The surface covered by this 63-residue minibinder was a largely helical face of lipoprotein NlpI from Enterobacteriaceae, made up of aromatic and aliphatic side chains together with polar and basic ones. The binder lay against it mainly through its first and third helices.

Target sequence: MPEVFNYLGIYLTQAGNFDAAYEAFDSVLELDPTYNYAHLNRGIALYYGGRAKLAQDDLLAFYQDDPNDPFRSLWLYIAERKLDEKRALEALRERLNKSDKEQWGWNIVEFYLGDISEKELMTRLKQTQRITPRSLSISVKPTSI

Starting binder sequence: MDEIDLDIIYIIVKSYLDNNPNSPEALEALEKAYKEVKSGKKSSKEFFRFVFYIFAEIINYIL

Modelled complex:
């Protein structure tokens, strides 16, 4: 059952036992190579464990399975920033440009690219009602920081 | 982990919880944790551990 190893990997990541977490996620993908959320989970664990280049490989694989999902692009961007922020911004813009731009989350990408201000982002998010009233307190900063 | 990474992670997890009807308790916990890390009451390490646990629990039921 790949789900069992996936939960084990999550638990081990939370406990800070990163080497064992990677082994658990390896087992998920060995049992089911199409378990794409294991790429996300292993990628996040690798990022948190200080292995940003390996995290990028996993998060890229996860992104490639649904390149129109802006949140997969944002996960990948976090890892890429640790490696080279200028190249990360270039890659983020390329992913936006190749996307169908249908999902509201691309507005967040535009903000981090510096194309729109924080005020404009908040205005767009209110208009789409994609964030609950509690989320209106979100502090989001431009990419120039 | 810098402040930009924290904000991006928060937005991603928040958007997932907003779209999952089974997680009103998780939304409250996320908002509390985010406020605590921004005020310095919680470390970024503690915030990431908490967010990862919630995110992974919710995501796995979507699969």
């Amino acid at each position: 059952m790949p789900e069992v190893f996936n939960y084990l990997g999550i638990y081990l990541t939370q406990a800070g036992n990163f080497d064992a977490a990677y082994e658990a996620f390896d087992s998920v993908l060995e049992l089911d190579p199409t378990y794409n959320y294991a790429h996300l989970n292993r990628g996040i664990a690798l990022y948190y464990g200080g292995r940003a280049k390996l995290a990028q490989d996993d998060l890229l694989a996860f992104y490639q399975d649904d390149p129109n999902d802006p949140f997969r692009s944002l996960w990948l961007y976090i890892a890429e920033r640790k490696l080279d922020e200028k190249r990360a911004l270039e890659a983020l813009r390329e992913r936006l440009n190749k996307s169908d731009k249908e999902q509201w989350g691309w507005n967040i990408v535009e903000f981090y690219l510096g194309d729109i201000s924080e005020k404009e982002l908040m205005t767009r998010l209110k208009q789409t009602q994609r964030i609950t009233p509690r989320s209106l307190s979100i502090s989001v900063k431009p990419t120039s920081i | 982990m810098d402040e930009i990474d924290l904000d991006i992670i928060y937005i991603i997890v928040k958007s997932y919880l907003d779209n999952n009807p089974n997680s009103p308790e998780a939304l409250e916990a996320l908002e509390k944790a985010y406020k605590e890390v921004k005020s310095g009451k919680k470390s970024s390490k503690e915030f990431f551990r908490f967010v990862f646990y919630i995110f992974a629990e919710i995501i796995n039921y979507i699969l």

All structures and effects described here were predicted by computation, and none was measured. Each mutant was made from, and compared with, the best design so far, termed the reference. Substitutions always refer to the binder.

## Asp7Gln

Asp7, in helix 1, only grazed target Tyr112 and Ser139. In the Asp7Gln mutant, predicted recognition of the target was far better. The glutamine hydrogen-bonded to target Tyr112 and rested against Ile138, suggesting that a longer, neutral amide suited this partly nonpolar site. This mutant became the reference.

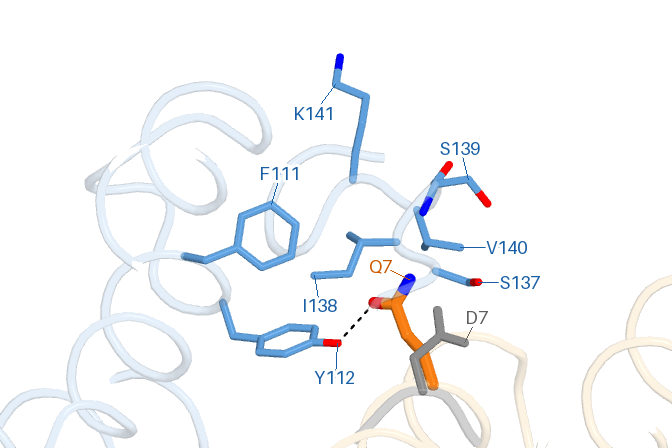
Asp7Gln, with the old side chain in gray, the new one in orange, and target residues including Tyr112, Ile138 and Ser139 in blue. Only one of the repeated predictions is pictured each time, with dashes for its possible hydrogen bonds; the discussion ignores those that don't recur across predictions.

## Ile59Tyr

Ile59Tyr replaced a helix 3 residue that lay against target Tyr37. Relative to the reference, computed affinity was lowered. The tyrosine only brushed target Tyr37 and Leu136, and binder Leu63 lost its contact with Tyr37, so the ring probably fitted less well than isoleucine.

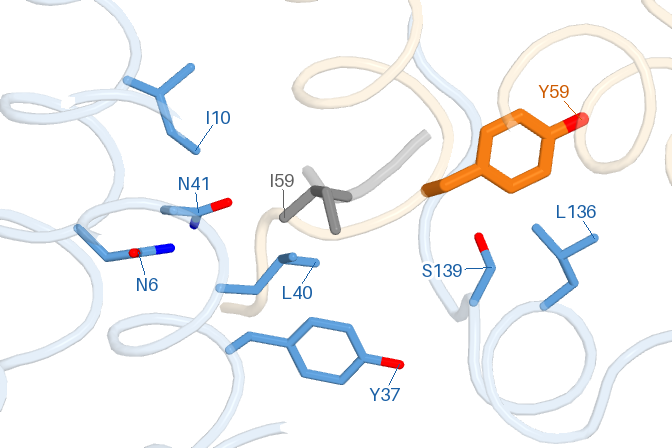
Ile59Tyr beside target Tyr37, Leu40 and Leu136.

## Asp5Tyr

Asp5, in helix 1, formed a salt bridge with target Arg81, hydrogen-bonded to Tyr47 and touched Ile78. With Asp5Tyr, the binder was predicted to hold the target far less firmly. The mutant could not be placed reliably, so its contacts were unknown. Exchanging a compact, charge-paired carboxylate for a bulky neutral ring was the likely cause.

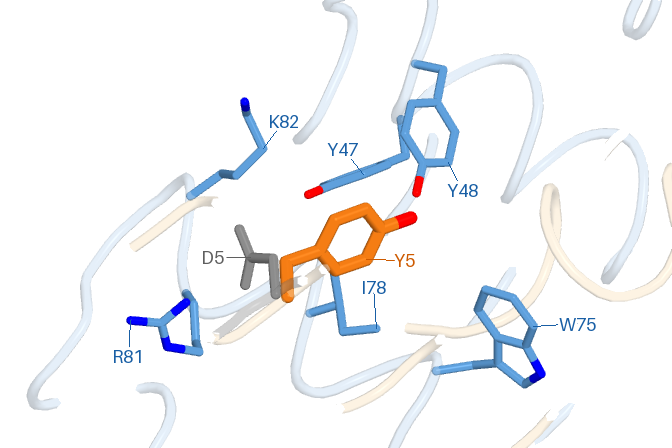
Asp5Tyr superimposed on the reference pose, near target Tyr47, Ile78 and Arg81.

## Tyr16Val

Tyr16, in helix 1, made glancing contact with target Phe71 and Trp75. In the Tyr16Val mutant, modelled recognition was poorer. Valine found no stable partner, although binder Asn60 gained a hydrogen bond to target Asn6. The shorter side chain presumably could not reach the aromatic pair.

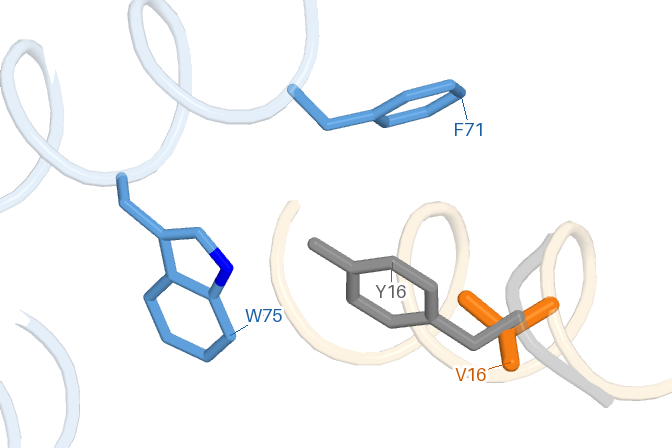
Tyr16Val with target Phe71 and Trp75.

## Met1Phe + Asn60Leu

This mutant altered the N-terminal Met1, which touched target Tyr48, and Asn60 in helix 3, which touched target Tyr7. Predicted affinity fell sharply. Phe1 contacted target Tyr47 and Tyr48, and Leu60 stayed on Tyr7, but the binder shifted and its Gln7 parted from target Ile138. The shift may have been costly, though neither substitution could be blamed individually.

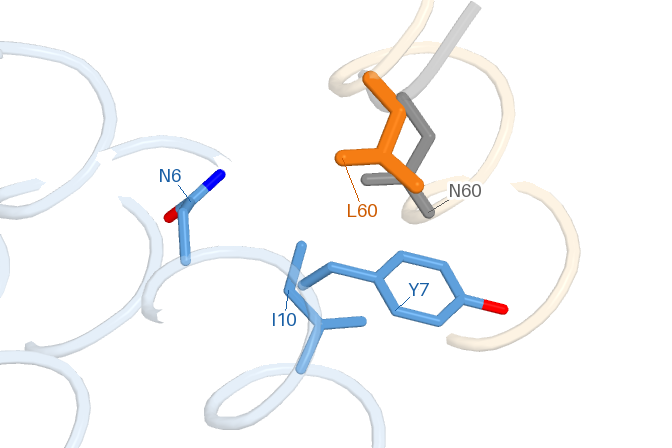
Asn60Leu, from the double mutant, near target Asn6, Tyr7 and Ile10.

## Lys38Leu

Lys38, in helix 2, hydrogen-bonded to target Ser139. With Lys38Leu, the binder was expected to hold the target about as firmly, and the reference was retained. Leucine made no persistent contact, while binder Lys45 settled against target Tyr48. The lost bond may have been worth little, as is common where water competes for polar groups.

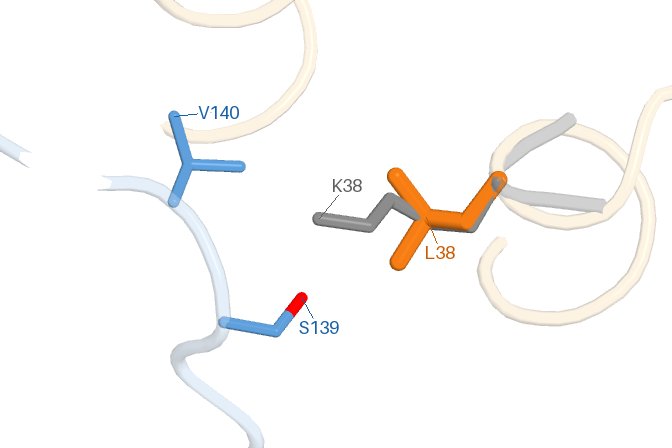
Lys38Leu with target Ser139 and Val140.

## Glu31Met + Phe48Tyr

Glu31, in helix 2, skimmed target Ser135, while Phe48, in helix 3, sat among target Thr13, Ile44 and Tyr48. In the double mutant, predicted recognition was much poorer. Met31 lay against Ser135, but the new tyrosine kept only the contact with target Tyr48. Its hydroxyl may have been hard to accommodate there, although neither substitution was examined alone.

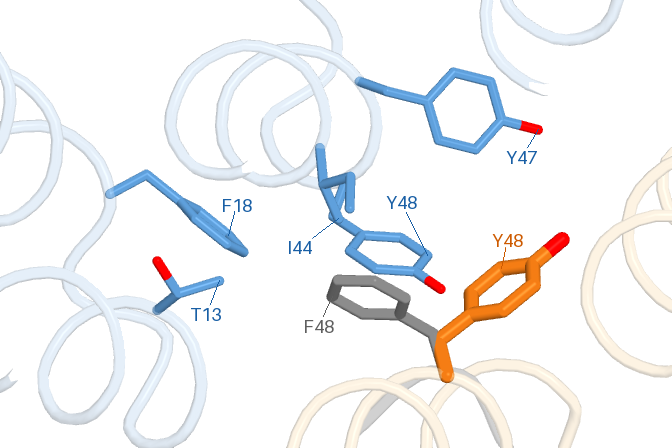
Binder Phe48Tyr among target Thr13, Ile44 and Tyr48.

## Gln7Met

Gln7Met replaced the helix 1 amide that bonded to target Tyr112 and touched Ile138. Computed affinity was greatly lowered, and no dependable binding geometry emerged. Methionine has similar reach but hydrogen-bonds poorly. Together with the aspartate result, this suggested that the position needed both length and a polar tip.

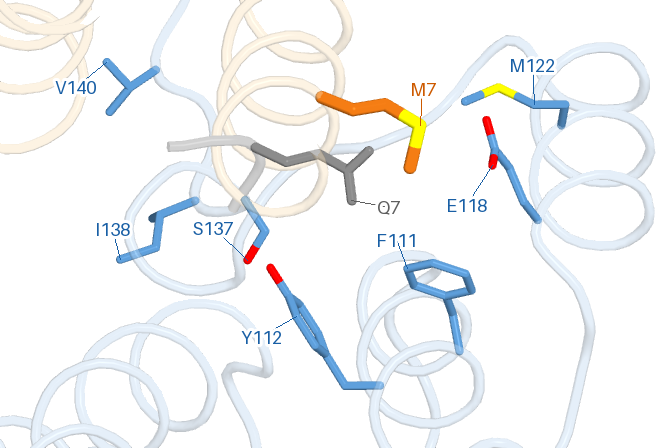
Gln7Met near target Tyr112, Ile138 and Val140.

## Ile11Leu + Phe55Ile

Ile11, in helix 1, contacted target Ile108, Tyr112, Leu136 and Ile138, and Phe55, in helix 3, contacted target Leu40, Ile44 and Trp75. With both substitutions, the binder was predicted to hold the target more firmly and became the reference. Leu11 kept all its partners except Ile138, Ile55 kept only Trp75, and binder Ser15 left target Trp104. These losses did not explain the gain, which could not be assigned to either substitution.

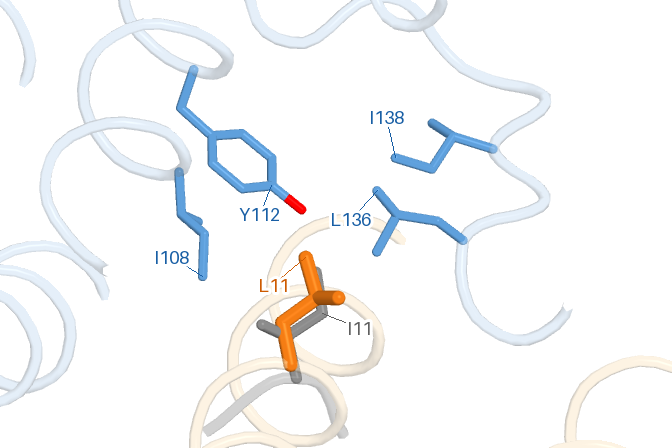
Ile11Leu among target Ile108, Tyr112, Leu136 and Ile138.

## Ile12Ala

Ile12, in helix 1, nestled against target Phe71, Leu74 and Trp75. In the Ile12Ala mutant, modelled recognition was far poorer. Alanine no longer reached Trp75, and the binder moved. Its Ile59 met target Phe71, but its Glu3 and Ile4 left target Val140 and its Asp5 left target Ile78. The bulk of isoleucine probably helped seat the helix on this hydrophobic patch.

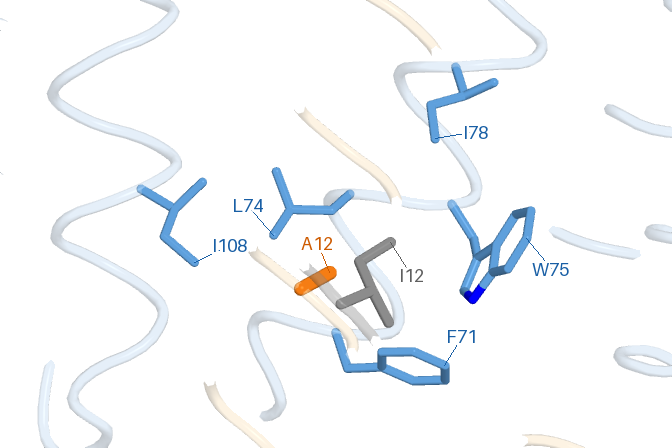
Ile12Ala facing target Phe71, Leu74 and Trp75.

## Asn19Glu

Asn19Glu changed a helix 1 residue that hydrogen-bonded to target Arg130. Predicted affinity was essentially unchanged, and the reference stood. Glutamate formed a salt bridge with the same arginine, and binder Ser15 and Ile55 picked up target Trp104 and Ile44, respectively. The cost of desolvating the charges may have offset any benefit.

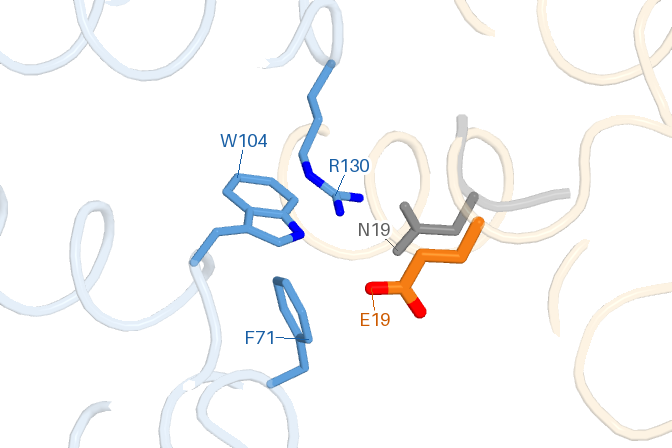
Asn19Glu near target Trp104 and Arg130.

## Ser44Asp

Ser44, in helix 3, had no lasting contact with the target. With Ser44Asp, the binder was expected to hold the target more firmly, and the substitution was carried forward. Aspartate only grazed target Tyr48. Binder Ile55 gained contact with target Ile44, while binder Glu3 and Ile4 lost target Val140. The contacts gave no clear explanation, although aspartate near the start of a helix can stabilize it.

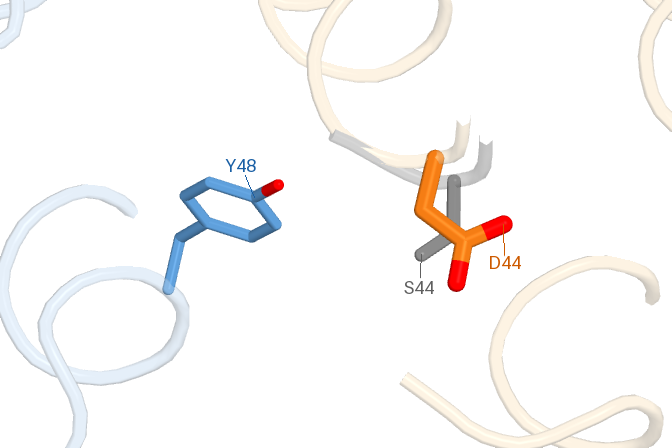
Ser44Asp beside target Tyr48.

## Arg49Lys

Arg49, in helix 3, hydrogen-bonded to the backbone of target Gln14. In the Arg49Lys mutant, predicted recognition was intact but not improved, so arginine was kept. Lysine bonded to Gln14 through its own backbone, and either long, basic side chain appeared acceptable.

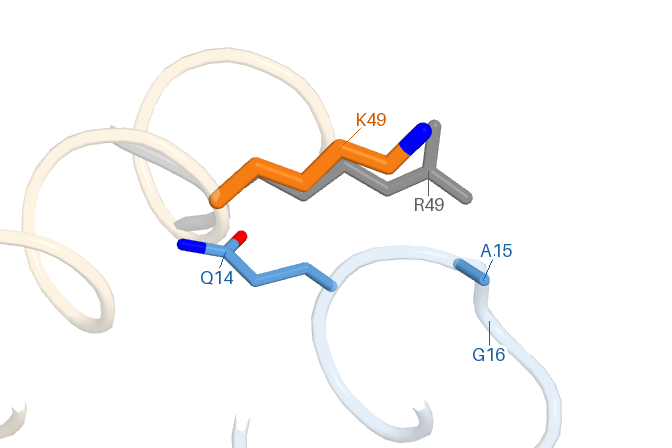
Arg49Lys with target Gln14, Ala15 and Gly16.

## Ile55Trp

Ile55Trp enlarged a helix 3 residue that touched target Ile44 and Trp75. Relative to the reference, computed affinity was reduced. Tryptophan kept both partners, reached target Leu40 and hydrogen-bonded to Asn41. However, binder Tyr16 lost a hydrogen bond to target Trp75, and binder Met1 and Phe48 lost contact with target Tyr48 and Thr13, respectively. The large indole probably made its local gains at the expense of the wider fit.

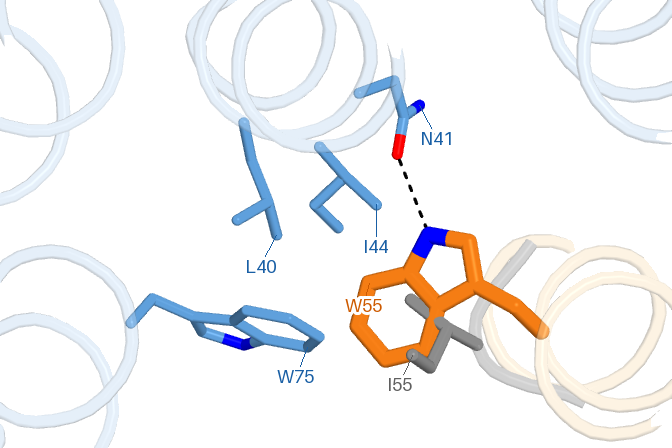
Ile55Trp among target Leu40, Asn41, Ile44 and Trp75.

## Ile4Ser

Ile4, in helix 1, leaned on target Arg81. With Ile4Ser, the modelled binder held the target less firmly. Serine scarcely reached target Arg81 and Tyr112, the pose changed, and binder Lys45 came against target Tyr48. A small polar residue presumably could not replace nonpolar packing along the arginine side chain.

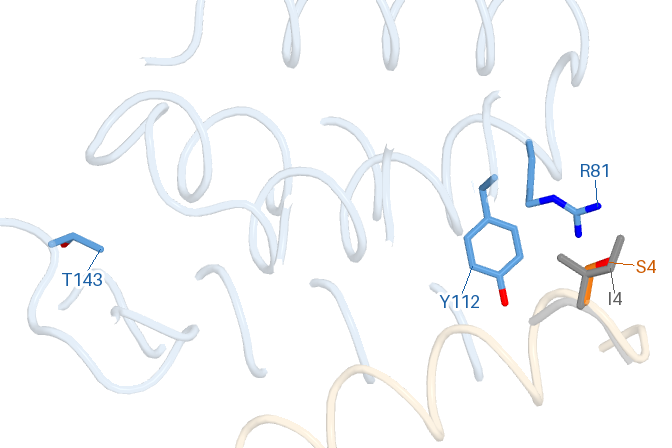
Ile4Ser near target Arg81 and Tyr112.

## Ala56Gln

Ala56, in helix 3, touched target Ile10. In the Ala56Gln mutant, predicted recognition was better, making it the reference. Glutamine preserved that contact and added a hydrogen bond to target Asn41. The binder shifted, its Phe52 gaining target Gln14 and its Ile55 losing target Ile44. Reaching a polar partner unavailable to alanine plausibly supplied the benefit.

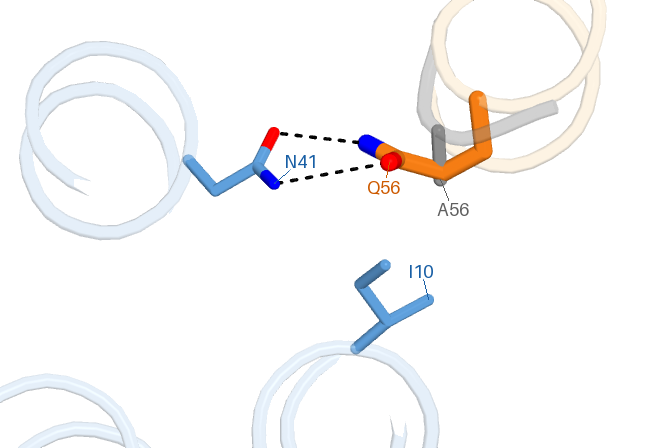
Ala56Gln with target Ile10 and Asn41.

## Ile59Tyr in the Gln56 background

Ile59 still lay against target Tyr37 when Ile59Tyr was applied to the updated reference. Predicted affinity was lowered. This time the tyrosine contacted target Tyr37 and Leu40, but binder Arg49 lost its backbone hydrogen bond to target Gln14. In both backgrounds, accommodating the ring seemed to disturb other contacts.

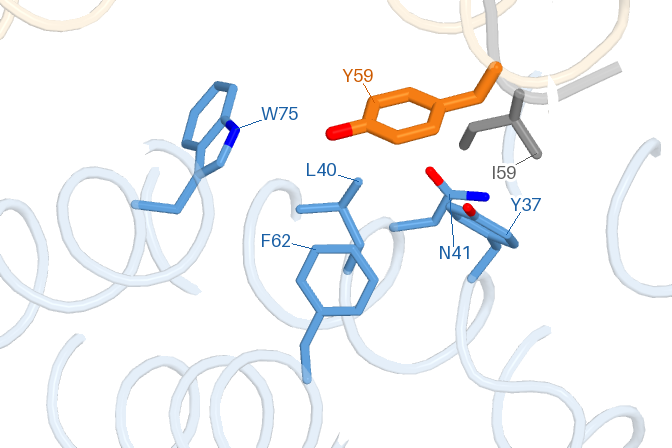
Ile59Tyr near target Tyr37, Leu40 and Asn41.

## Ser15Asp

Ser15, in helix 1, rested on target Phe71. With Ser15Asp, the binder was predicted to hold the target less firmly. Aspartate lost that contact and only skirted target Trp104, Gly105 and Ile108. A charge was probably unfavorable in these largely nonpolar surroundings.

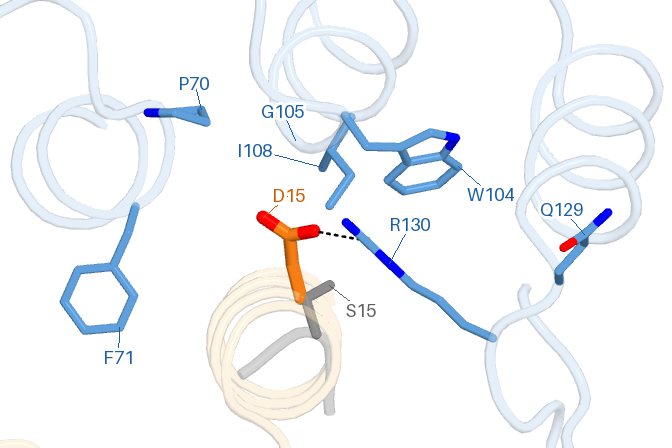
Ser15Asp among target Phe71, Trp104, Gly105 and Ile108.

## Final design and target preferences

The best design was the Ala56Gln mutant, carrying Asp7Gln + Ile11Leu + Ser44Asp + Phe55Ile + Ala56Gln. It was predicted to bind far better than the starting design, with a confidently modelled interface.

Final binder sequence: MDEIDLQIIYLIVKSYLDNNPNSPEALEALEKAYKEVKSGKKSDKEFFRFVFYIIQEIINYIL

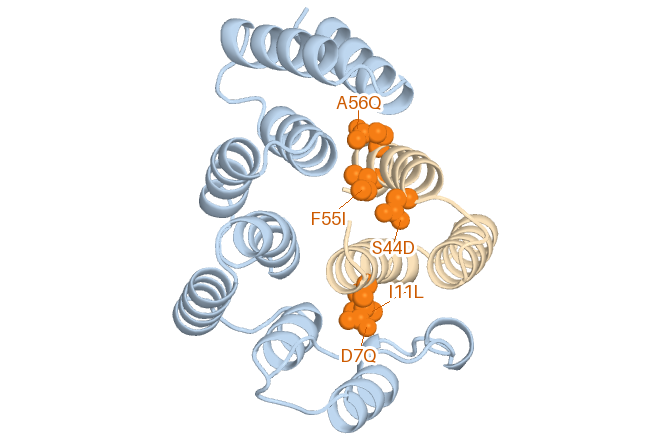
The final complex, with the target in pale blue, the binder in pale orange, and side chains that differ from the start as orange spheres.

In helix 1, the predictions favored aliphatic side chains at binder positions 4, 11 and 12 and tyrosine over valine at 16. With Ile8 and Ile9, which were never varied, these covered the target surface around Phe71, Trp75, Ile78, Arg81 and Ile108. The favored polar residues were Asp5, facing target Tyr47, Arg81 and Lys82, and Gln7, bonded to target Tyr112.

In helix 3, the favored design placed Phe48 and the unvaried Phe52 over target Thr13 and Ile44, isoleucines at 55 and 59 against target Trp75 and Tyr37, and Gln56 within reach of target Asn41. Aspartate was preferred to serine at binder position 44, while positions 19, 38 and 49 tolerated the substitutions tried.

The predictions disfavored replacing Asp5 or Gln7 with a mostly nonpolar residue, shrinking binder positions 4, 12 or 16, placing a negative charge at 15, and introducing tryptophan at 55 or tyrosine at 59, even when the larger residue made additional local contacts.